The surface this nanobody covered was a stretch of beta strands with exposed aromatic and aliphatic side chains, bordered by loops rich in acidic residues. It belongs to the MATH domain of BTB and MATH domain-containing protein 15 from Caenorhabditis elegans. Every structure and binding outcome here was computed, not measured.

Target sequence: EFVFHHTFKDVSQLEDGDFFKSPEEIHYNAEWFILVIRTKDQLEAYLHCDNEKDDNVAWTVDAEFSLKIASSSGSYAMKFQKGCFDGFGLGWNDFVSWDSLTEDFLYDNSFTIEACV

Starting nanobody: EVQLVESGGGLVQPGGSLRLSCAASGFSVRYFPMGWFRQAPGQEREFVALIRAGGGRTDYSDSARGRFTISRDNAKNTVYLQMNSLKPEDTGVYFCAAILGIPVNTGGEYDYWGQGTQVTVSS

The predicted pose of the binder on its target:
């Protein structure tokens, strides 16, 4: 089990179809990062895992994980799934509505997502 | 700014070869599954080849298997499709795509697409 987070800044610059990617973090000898995508009325959020050790060796990582977005006041929204990472990021196309993001979770044109694996 | 730019298409005789390139900017191709798709006039876009993030696992359509090879050069941030033994049926516009994520609550996926490069196989 591990936890990491990233604060996405300059959120007003995201347009429909744009995405932000967090820096990678190494946990359990794999690289992990968070990807967020703005669609018309939603913020999508995905967790990615790269467990490549050798170009000739296939890998998978089975994990239970959550992504959480929290306000400065301590309120939060969280989604949880069990998934198999095999080179594709996993997540939700309806993680939080754009209205909820702007009303509840933005601070200084930024928001923070925490991944718990 | 995220861009995918395909190149390397052209006119080739049956049995010939072409190598397509997909140069990416604004993100690193090593972190995402990357694919090639094609569309002939009047037909739906169809899957050709995929290279997954991490591990380099590849998948091919039945029509591509054995003739086409997808590869990735992380240093050049470029994905390739080597096409050998080309047939007239391979004619179409070839698109590069990045697969940004798989949502749990749908069967869909979020893809980012290039503009395409024309491949024509005729005698």
């Amino acid at each position: 089990e591990f936890v990491f987070h990233h604060t996405f800044k300059d959120v007003s610059q995201l347009e429909d179809g744009d995405f932000f990617k967090s820096p990678e973090e190494i946990h359990y000898n794999a690289e992990w990062f968070i990807l967020v995508i703005r669609t018309k009325d939603q913020l999508e959020a995905y967790l990615h895992c790269d467990n490549e050790k050798d170009d000739n060796v296939a890998w998978t990582v089975d994990a239970e994980f959550s992504l959480k977005i929290a306000s400065s006041s301590g309120s939060y929204a969280m989604k949880f799934q069990k998934g198999c990472f095999d080179g594709f990021g996993l997540g939700w196309n309806d993680f939080v509505s754009w209205d909820s993001l702007t009303e509840d979770f933005l601070y200084d044109n930024s928001f923070t997502i925490e991944a718990c694996v | 700014e995220v861009q995918l730019v395909e190149s390397g298409g052209g006119l080739v005789q049956p049995g010939g070869s072409l190598r397509l390139s997909c140069a990416a900017s604004g993100f690193s191709v090593r972190y995402f599954p990357m694919g090639w798709f094609r569309q002939a006039p009047g037909q739906e876009r169809e899957f050709v080849a995929l290279i997954r993030a991490g591990g380099g696992r590849t998948d091919y359509s039945d029509s591509a298997r054995g003739r086409f090879t997808i590869s990735r050069d992380n240093a050049k941030n470029t994905v390739y499709l080597q096409m050998n033994s080309l047939k007239p049926e391979d004619t179409g516009v070839y698109f590069c795509a990045a697969i940004l994520g798989i949502p749990v609550n749908t069967g869909g996926e979020y893809d980012y697409w290039g503009q395409g490069t024309q491949v024509t196989v005729s005698s």

Numbering runs sequentially along each chain, with no antibody scheme. Each round altered the best design so far, called the reference.

Round 1 tried L100I in CDR3. The leucine lay against target F19 and I37, and its backbone hydrogen-bonded to target H48. With L100I in place, the binder was predicted to underperform the reference. Isoleucine kept F19 and reached target L35 but lost I37 and the hydrogen bond, perhaps because branching close to the backbone shifted the loop.

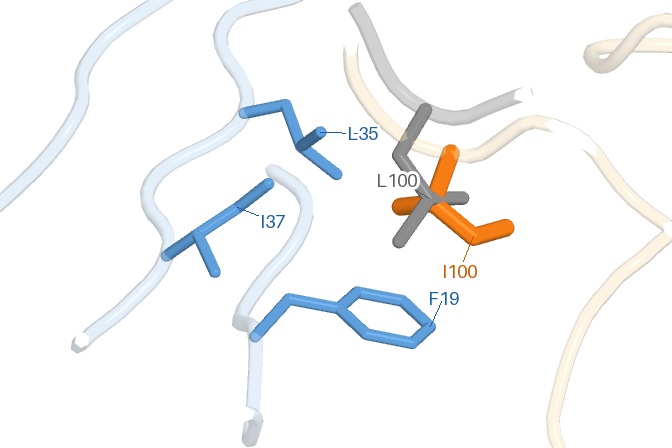
L100I, with the old side chain in gray, the new one in orange and target F19, L35 and I37 in blue. These views use one predicted model apiece and draw its polar contacts as dashes; the text goes by what most predictions agree on, which may be fewer bonds.

Round 2 made P33I in CDR1, where proline rested on the target loop at G87 and F88. The thing to know about P33I is that it greatly weakened the predicted interaction. The binder could no longer be placed reliably, so any explanation is a guess, but proline's compact, rigid ring may have suited that spot.

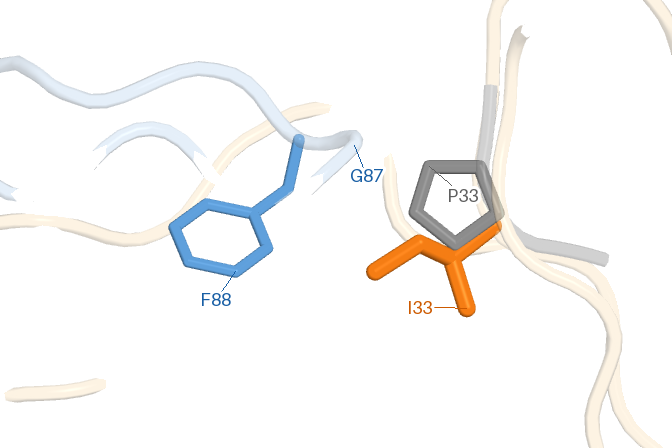
P33I beside target G87 and F88.

Round 3 tested L100S, replacing the leucine that met target F19, I37 and H48. Versus the reference, L100S was predicted to bind far worse. No trustworthy complex emerged. A small polar serine would presumably leave the hydrophobic patch poorly covered.

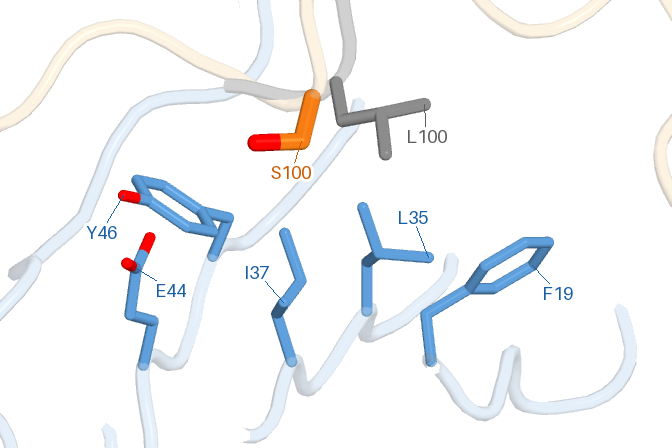
L100S among target F19, L35, I37, E44 and Y46.

Round 4 combined Y31K in CDR1 with G56N in CDR2. The tyrosine touched target K21, E24 and F33 and hydrogen-bonded to E24, while the glycine had no consistent partner. With both changes in place, predicted binding was stronger than for the reference, and both were kept. Lysine retained those neighbours and formed salt bridges with target E24 and E31, and the new asparagine met the target's own N56. Either addition could have helped, and this round could not separate them.

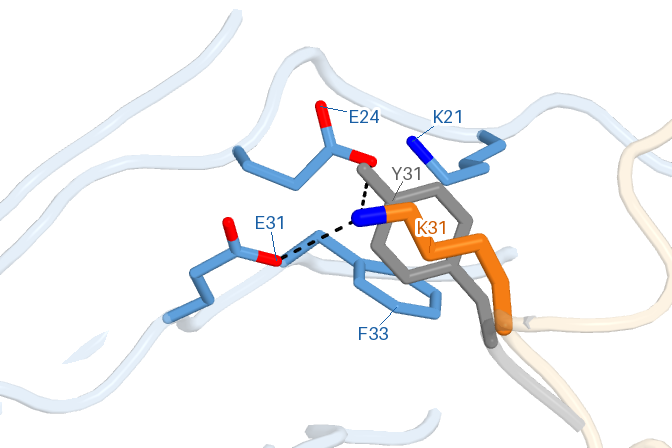
Y31K with target K21, E24, E31 and F33.

Round 5 introduced Y110D in CDR3, where the ring leaned on target I37 and T39. According to the structural model, Y110D decreased binding. Binder Y112 picked up target F19, but the aspartate sat close to target E44, probably exchanging useful packing for charge repulsion.

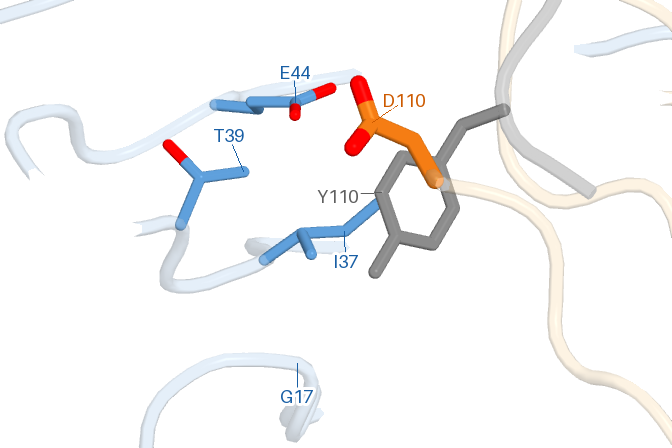
Y110D near target G17, I37, T39 and E44.

Round 6 tried Y112D, at a CDR3 tyrosine that only grazed target G17. With Y112D in place, the binder was predicted to fall far short of the reference. The aspartate found no lasting partner, and binder Y110 came off target I37. The tyrosine may have supported the loop, though its slight direct contact does not explain so large a loss.

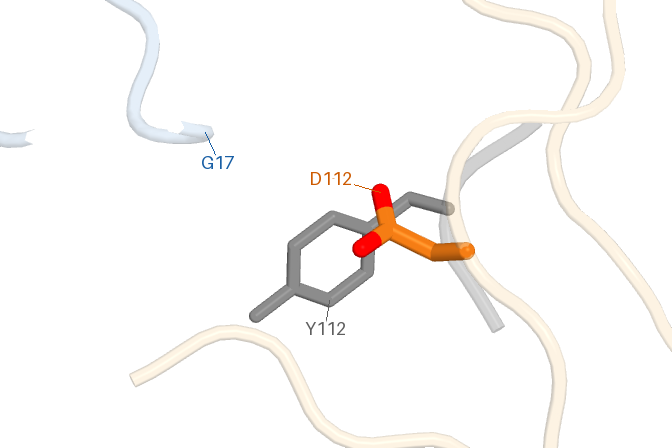
Y112D next to target G17.

Round 7 made P103D in CDR3, where proline contacted target Y46 and N93. The thing to know about this change is that it strengthened the modelled interaction, so it joined the reference. Aspartate hydrogen-bonded to the N93 backbone, binder I102 and V104 both gained target L90, and V104 also settled against target G91. A better-seated loop apparently outweighed the like charge of nearby target D94.

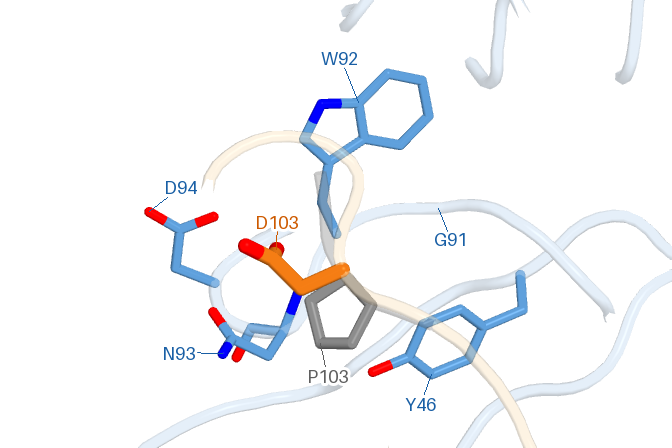
P103D with target Y46, G91, W92, N93 and D94.

Round 8 trimmed the adjacent residue with I102V. Isoleucine touched target F88 and L90 and made backbone hydrogen bonds with target G89 and G91. Versus the reference, I102V was expected to bind about equally well, and it was not adopted. Valine lost L90 but kept F88 and the backbone pairing, which probably mattered more.

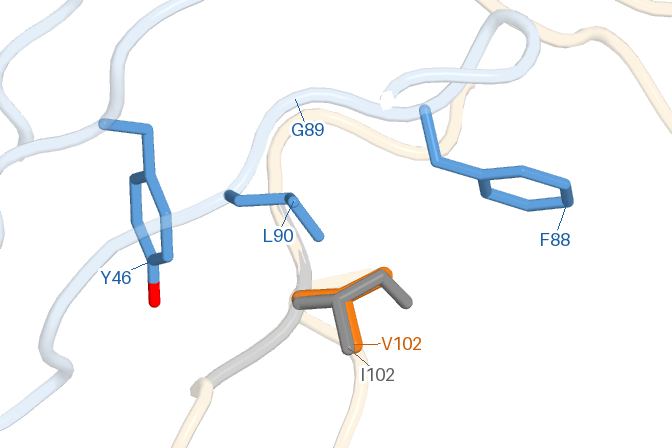
I102V against target Y46, F88, G89 and L90.

Round 9 paired V104T with Y112I in CDR3. The valine contacted target Q81, L90, G91 and W92 and shared a backbone hydrogen bond with G91, while the tyrosine now lay on target F19. With the pair in place, computed binding was about the same, and the reference stood. Threonine traded valine's contacts for a hydrogen bond to Q81, and isoleucine only brushed F19. Binder I102 lost target L90, but binder D103 gained target G91 and W92, and binder T106 hydrogen-bonded to target N93. The gains and losses may have cancelled.

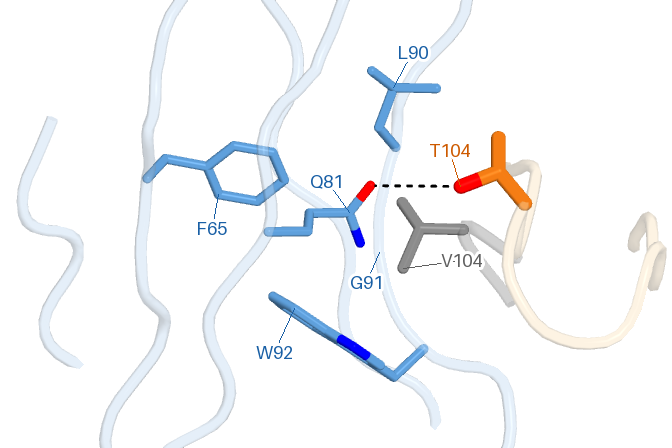
V104T amid target F65, Q81, L90, G91 and W92.

Round 10 was the reversion K31Y, removing a lysine that touched target F33 and formed salt bridges with target E24 and E31. According to the structural model, K31Y left binding essentially unaffected, so lysine stayed. Tyrosine recovered its original contacts, including the E24 hydrogen bond. That hints that G56N mattered in round 4, although the background now also included P103D.

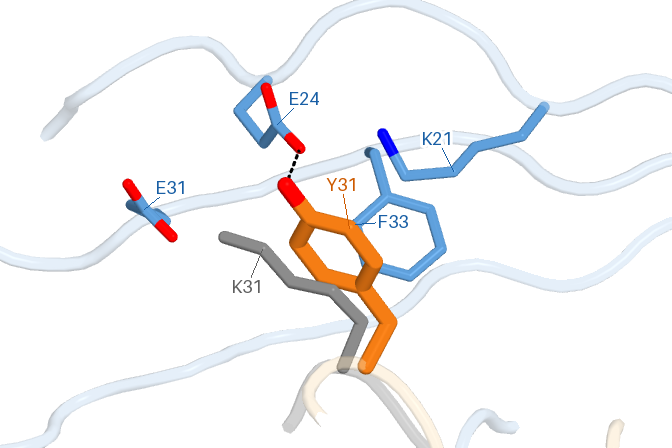
K31Y with target K21, E24, E31 and F33.

Round 11 tested R30N in CDR1, where arginine formed salt bridges with target D50 and E52. With R30N in place, the binder roughly matched the reference in the prediction and did not replace it. Asparagine made no persistent contact, and binder A53 left target G87. The bridges may have been worth little overall, as is common when water competes for the charges.

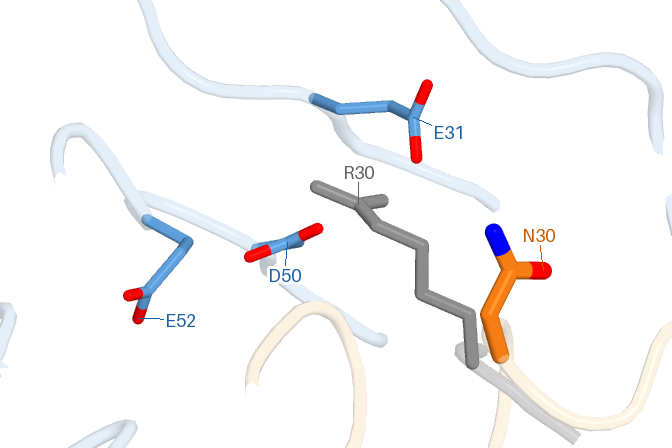
R30N near target E31, D50 and E52.

Round 12 combined R30K and P33E, replacing the arginine at target D50 and E52 and the proline at target G87 and F88. The thing to know about this pair is that it weakened the predicted interaction. Both new side chains made only glancing contact. Binder L50 and I99 lost target F88, although binder A53 gained a backbone hydrogen bond to G87 and binder R57 a salt bridge to target D86. Given R30N and P33I, the glutamate is the likelier cause, but it was not tested alone.

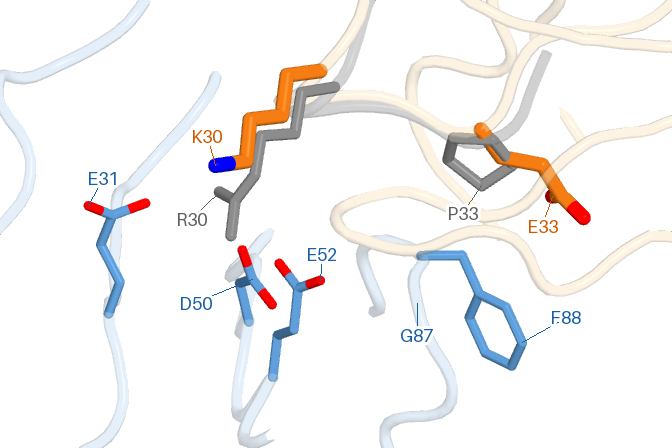
R30K and P33E with target E31, D50, E52, G87 and F88.

Round 13 put R30L together with R52Y in CDR2. Binder R30 paired with target D50 and E52, while binder R52 formed a salt bridge with target D86 and lay against target F88. Versus the reference, the variant was predicted to bind about as well, and it was set aside. Those salt bridges disappeared, as did contacts with target G87. Tyrosine still covered F88, however, and binder N56 gained a hydrogen bond to target D55, which may have compensated.

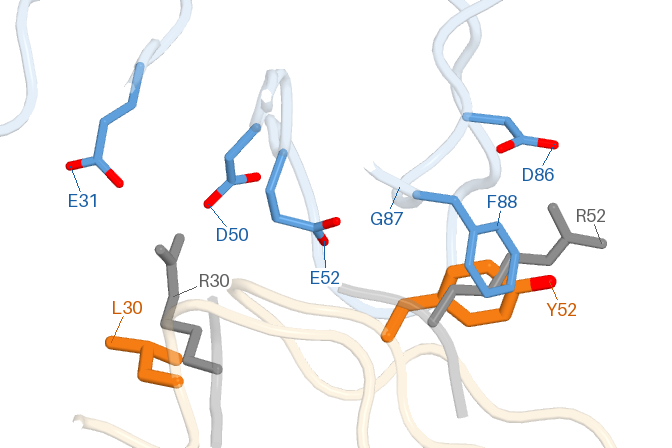
R52Y and R30L with target E31, D50, E52, D86, G87 and F88.

Round 14 tried P33L at the proline facing target G87 and F88. With P33L in place, modelled binding was weaker than for the reference. Leucine reached F88, but binder L50, R52 and I99 all lost it, despite new CDR2 contacts with target G87 and W59. The larger side chain probably disrupted the cluster around that ring.

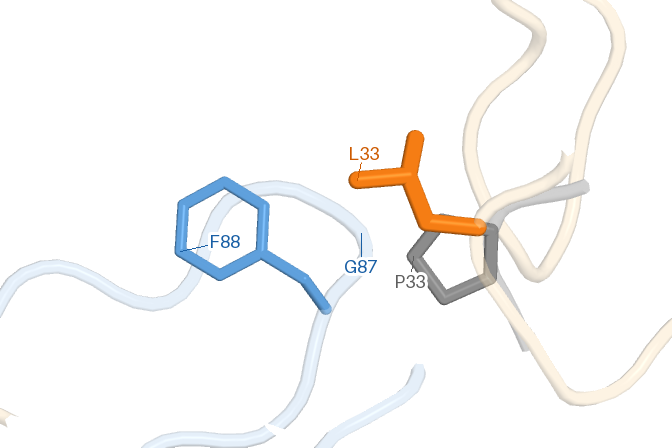
P33L beside target G87 and F88.

Round 15 made G55Q in CDR2, where glycine only skimmed target E52. According to the structural model, G55Q increased binding, and it was carried forward. Glutamine lay against target W59 and hydrogen-bonded to the backbones of W59 and target D86, plausibly spanning a gap between two loops. Binder R30 also shifted, giving up its E52 salt bridge for hydrogen bonds to the target backbone at E52 and K53.

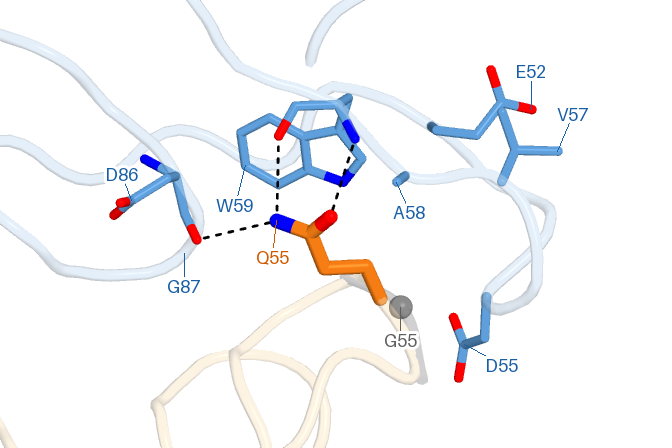
G55Q among target E52, D55, V57, A58, W59, D86 and G87.

Round 16 tested R52H, at the arginine that engaged target D86 and F88. With R52H in place, the binder was predicted to match the reference, which stayed as it was. Histidine kept F88 and hydrogen-bonded to the D86 backbone, while binder R57 took over the salt bridge, probably cushioning the swap.

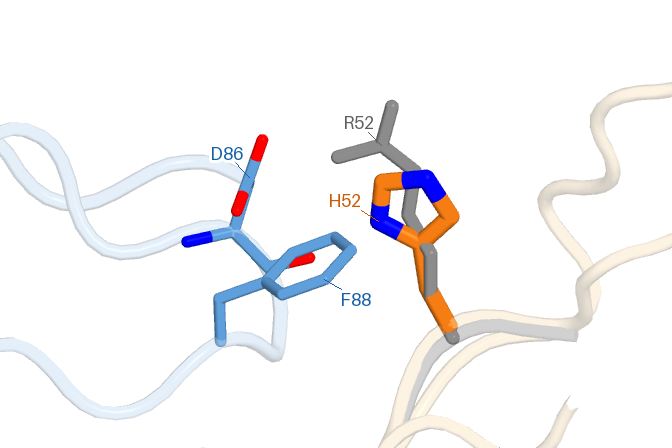
R52H with target D86 and F88.

The best design carried Y31K, G55Q, G56N and P103D. It was predicted to bind far better than the start, with a confidently modelled interface.

Final sequence: EVQLVESGGGLVQPGGSLRLSCAASGFSVRKFPMGWFRQAPGQEREFVALIRAGQNRTDYSDSARGRFTISRDNAKNTVYLQMNSLKPEDTGVYFCAAILGIDVNTGGEYDYWGQGTQVTVSS

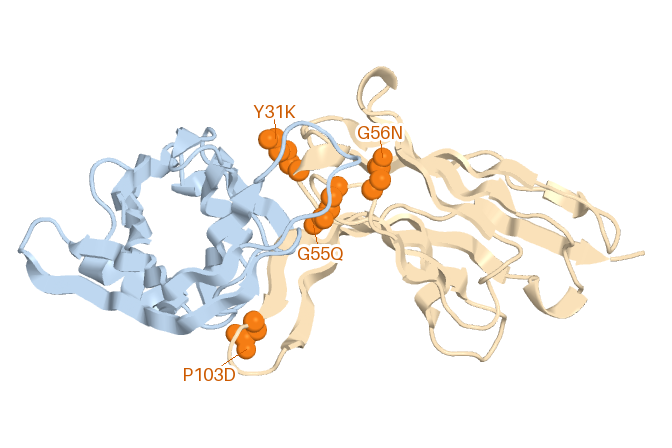
The final complex, with the target in pale blue, the binder in pale orange and the side chains that differ from the start as orange spheres.

For this target, the predictions favor a closely fitted hydrophobic core. That means leucine at binder position 100 over target F19 and I37, and proline at 33, with binder L50 and I99 helping to surround target F88. They also favor keeping CDR3 backbone-paired to target G89 and G91, with isoleucine or valine at 102, and retaining the tyrosines at 110 and 112, although isoleucine at 112 was tolerated alongside V104T.

Around that core, they favor polar side chains that reach the target's loop backbones, namely glutamine at binder position 55 and aspartate at 103. Asparagine at 56 may help as well. Positive charge looked less important than the acidic surface would suggest: position 31 accepted lysine or tyrosine, and 30 and 52 could each lose arginine. The changes to avoid are isoleucine or serine at 100, larger side chains at 33, and aspartate at 110 or 112.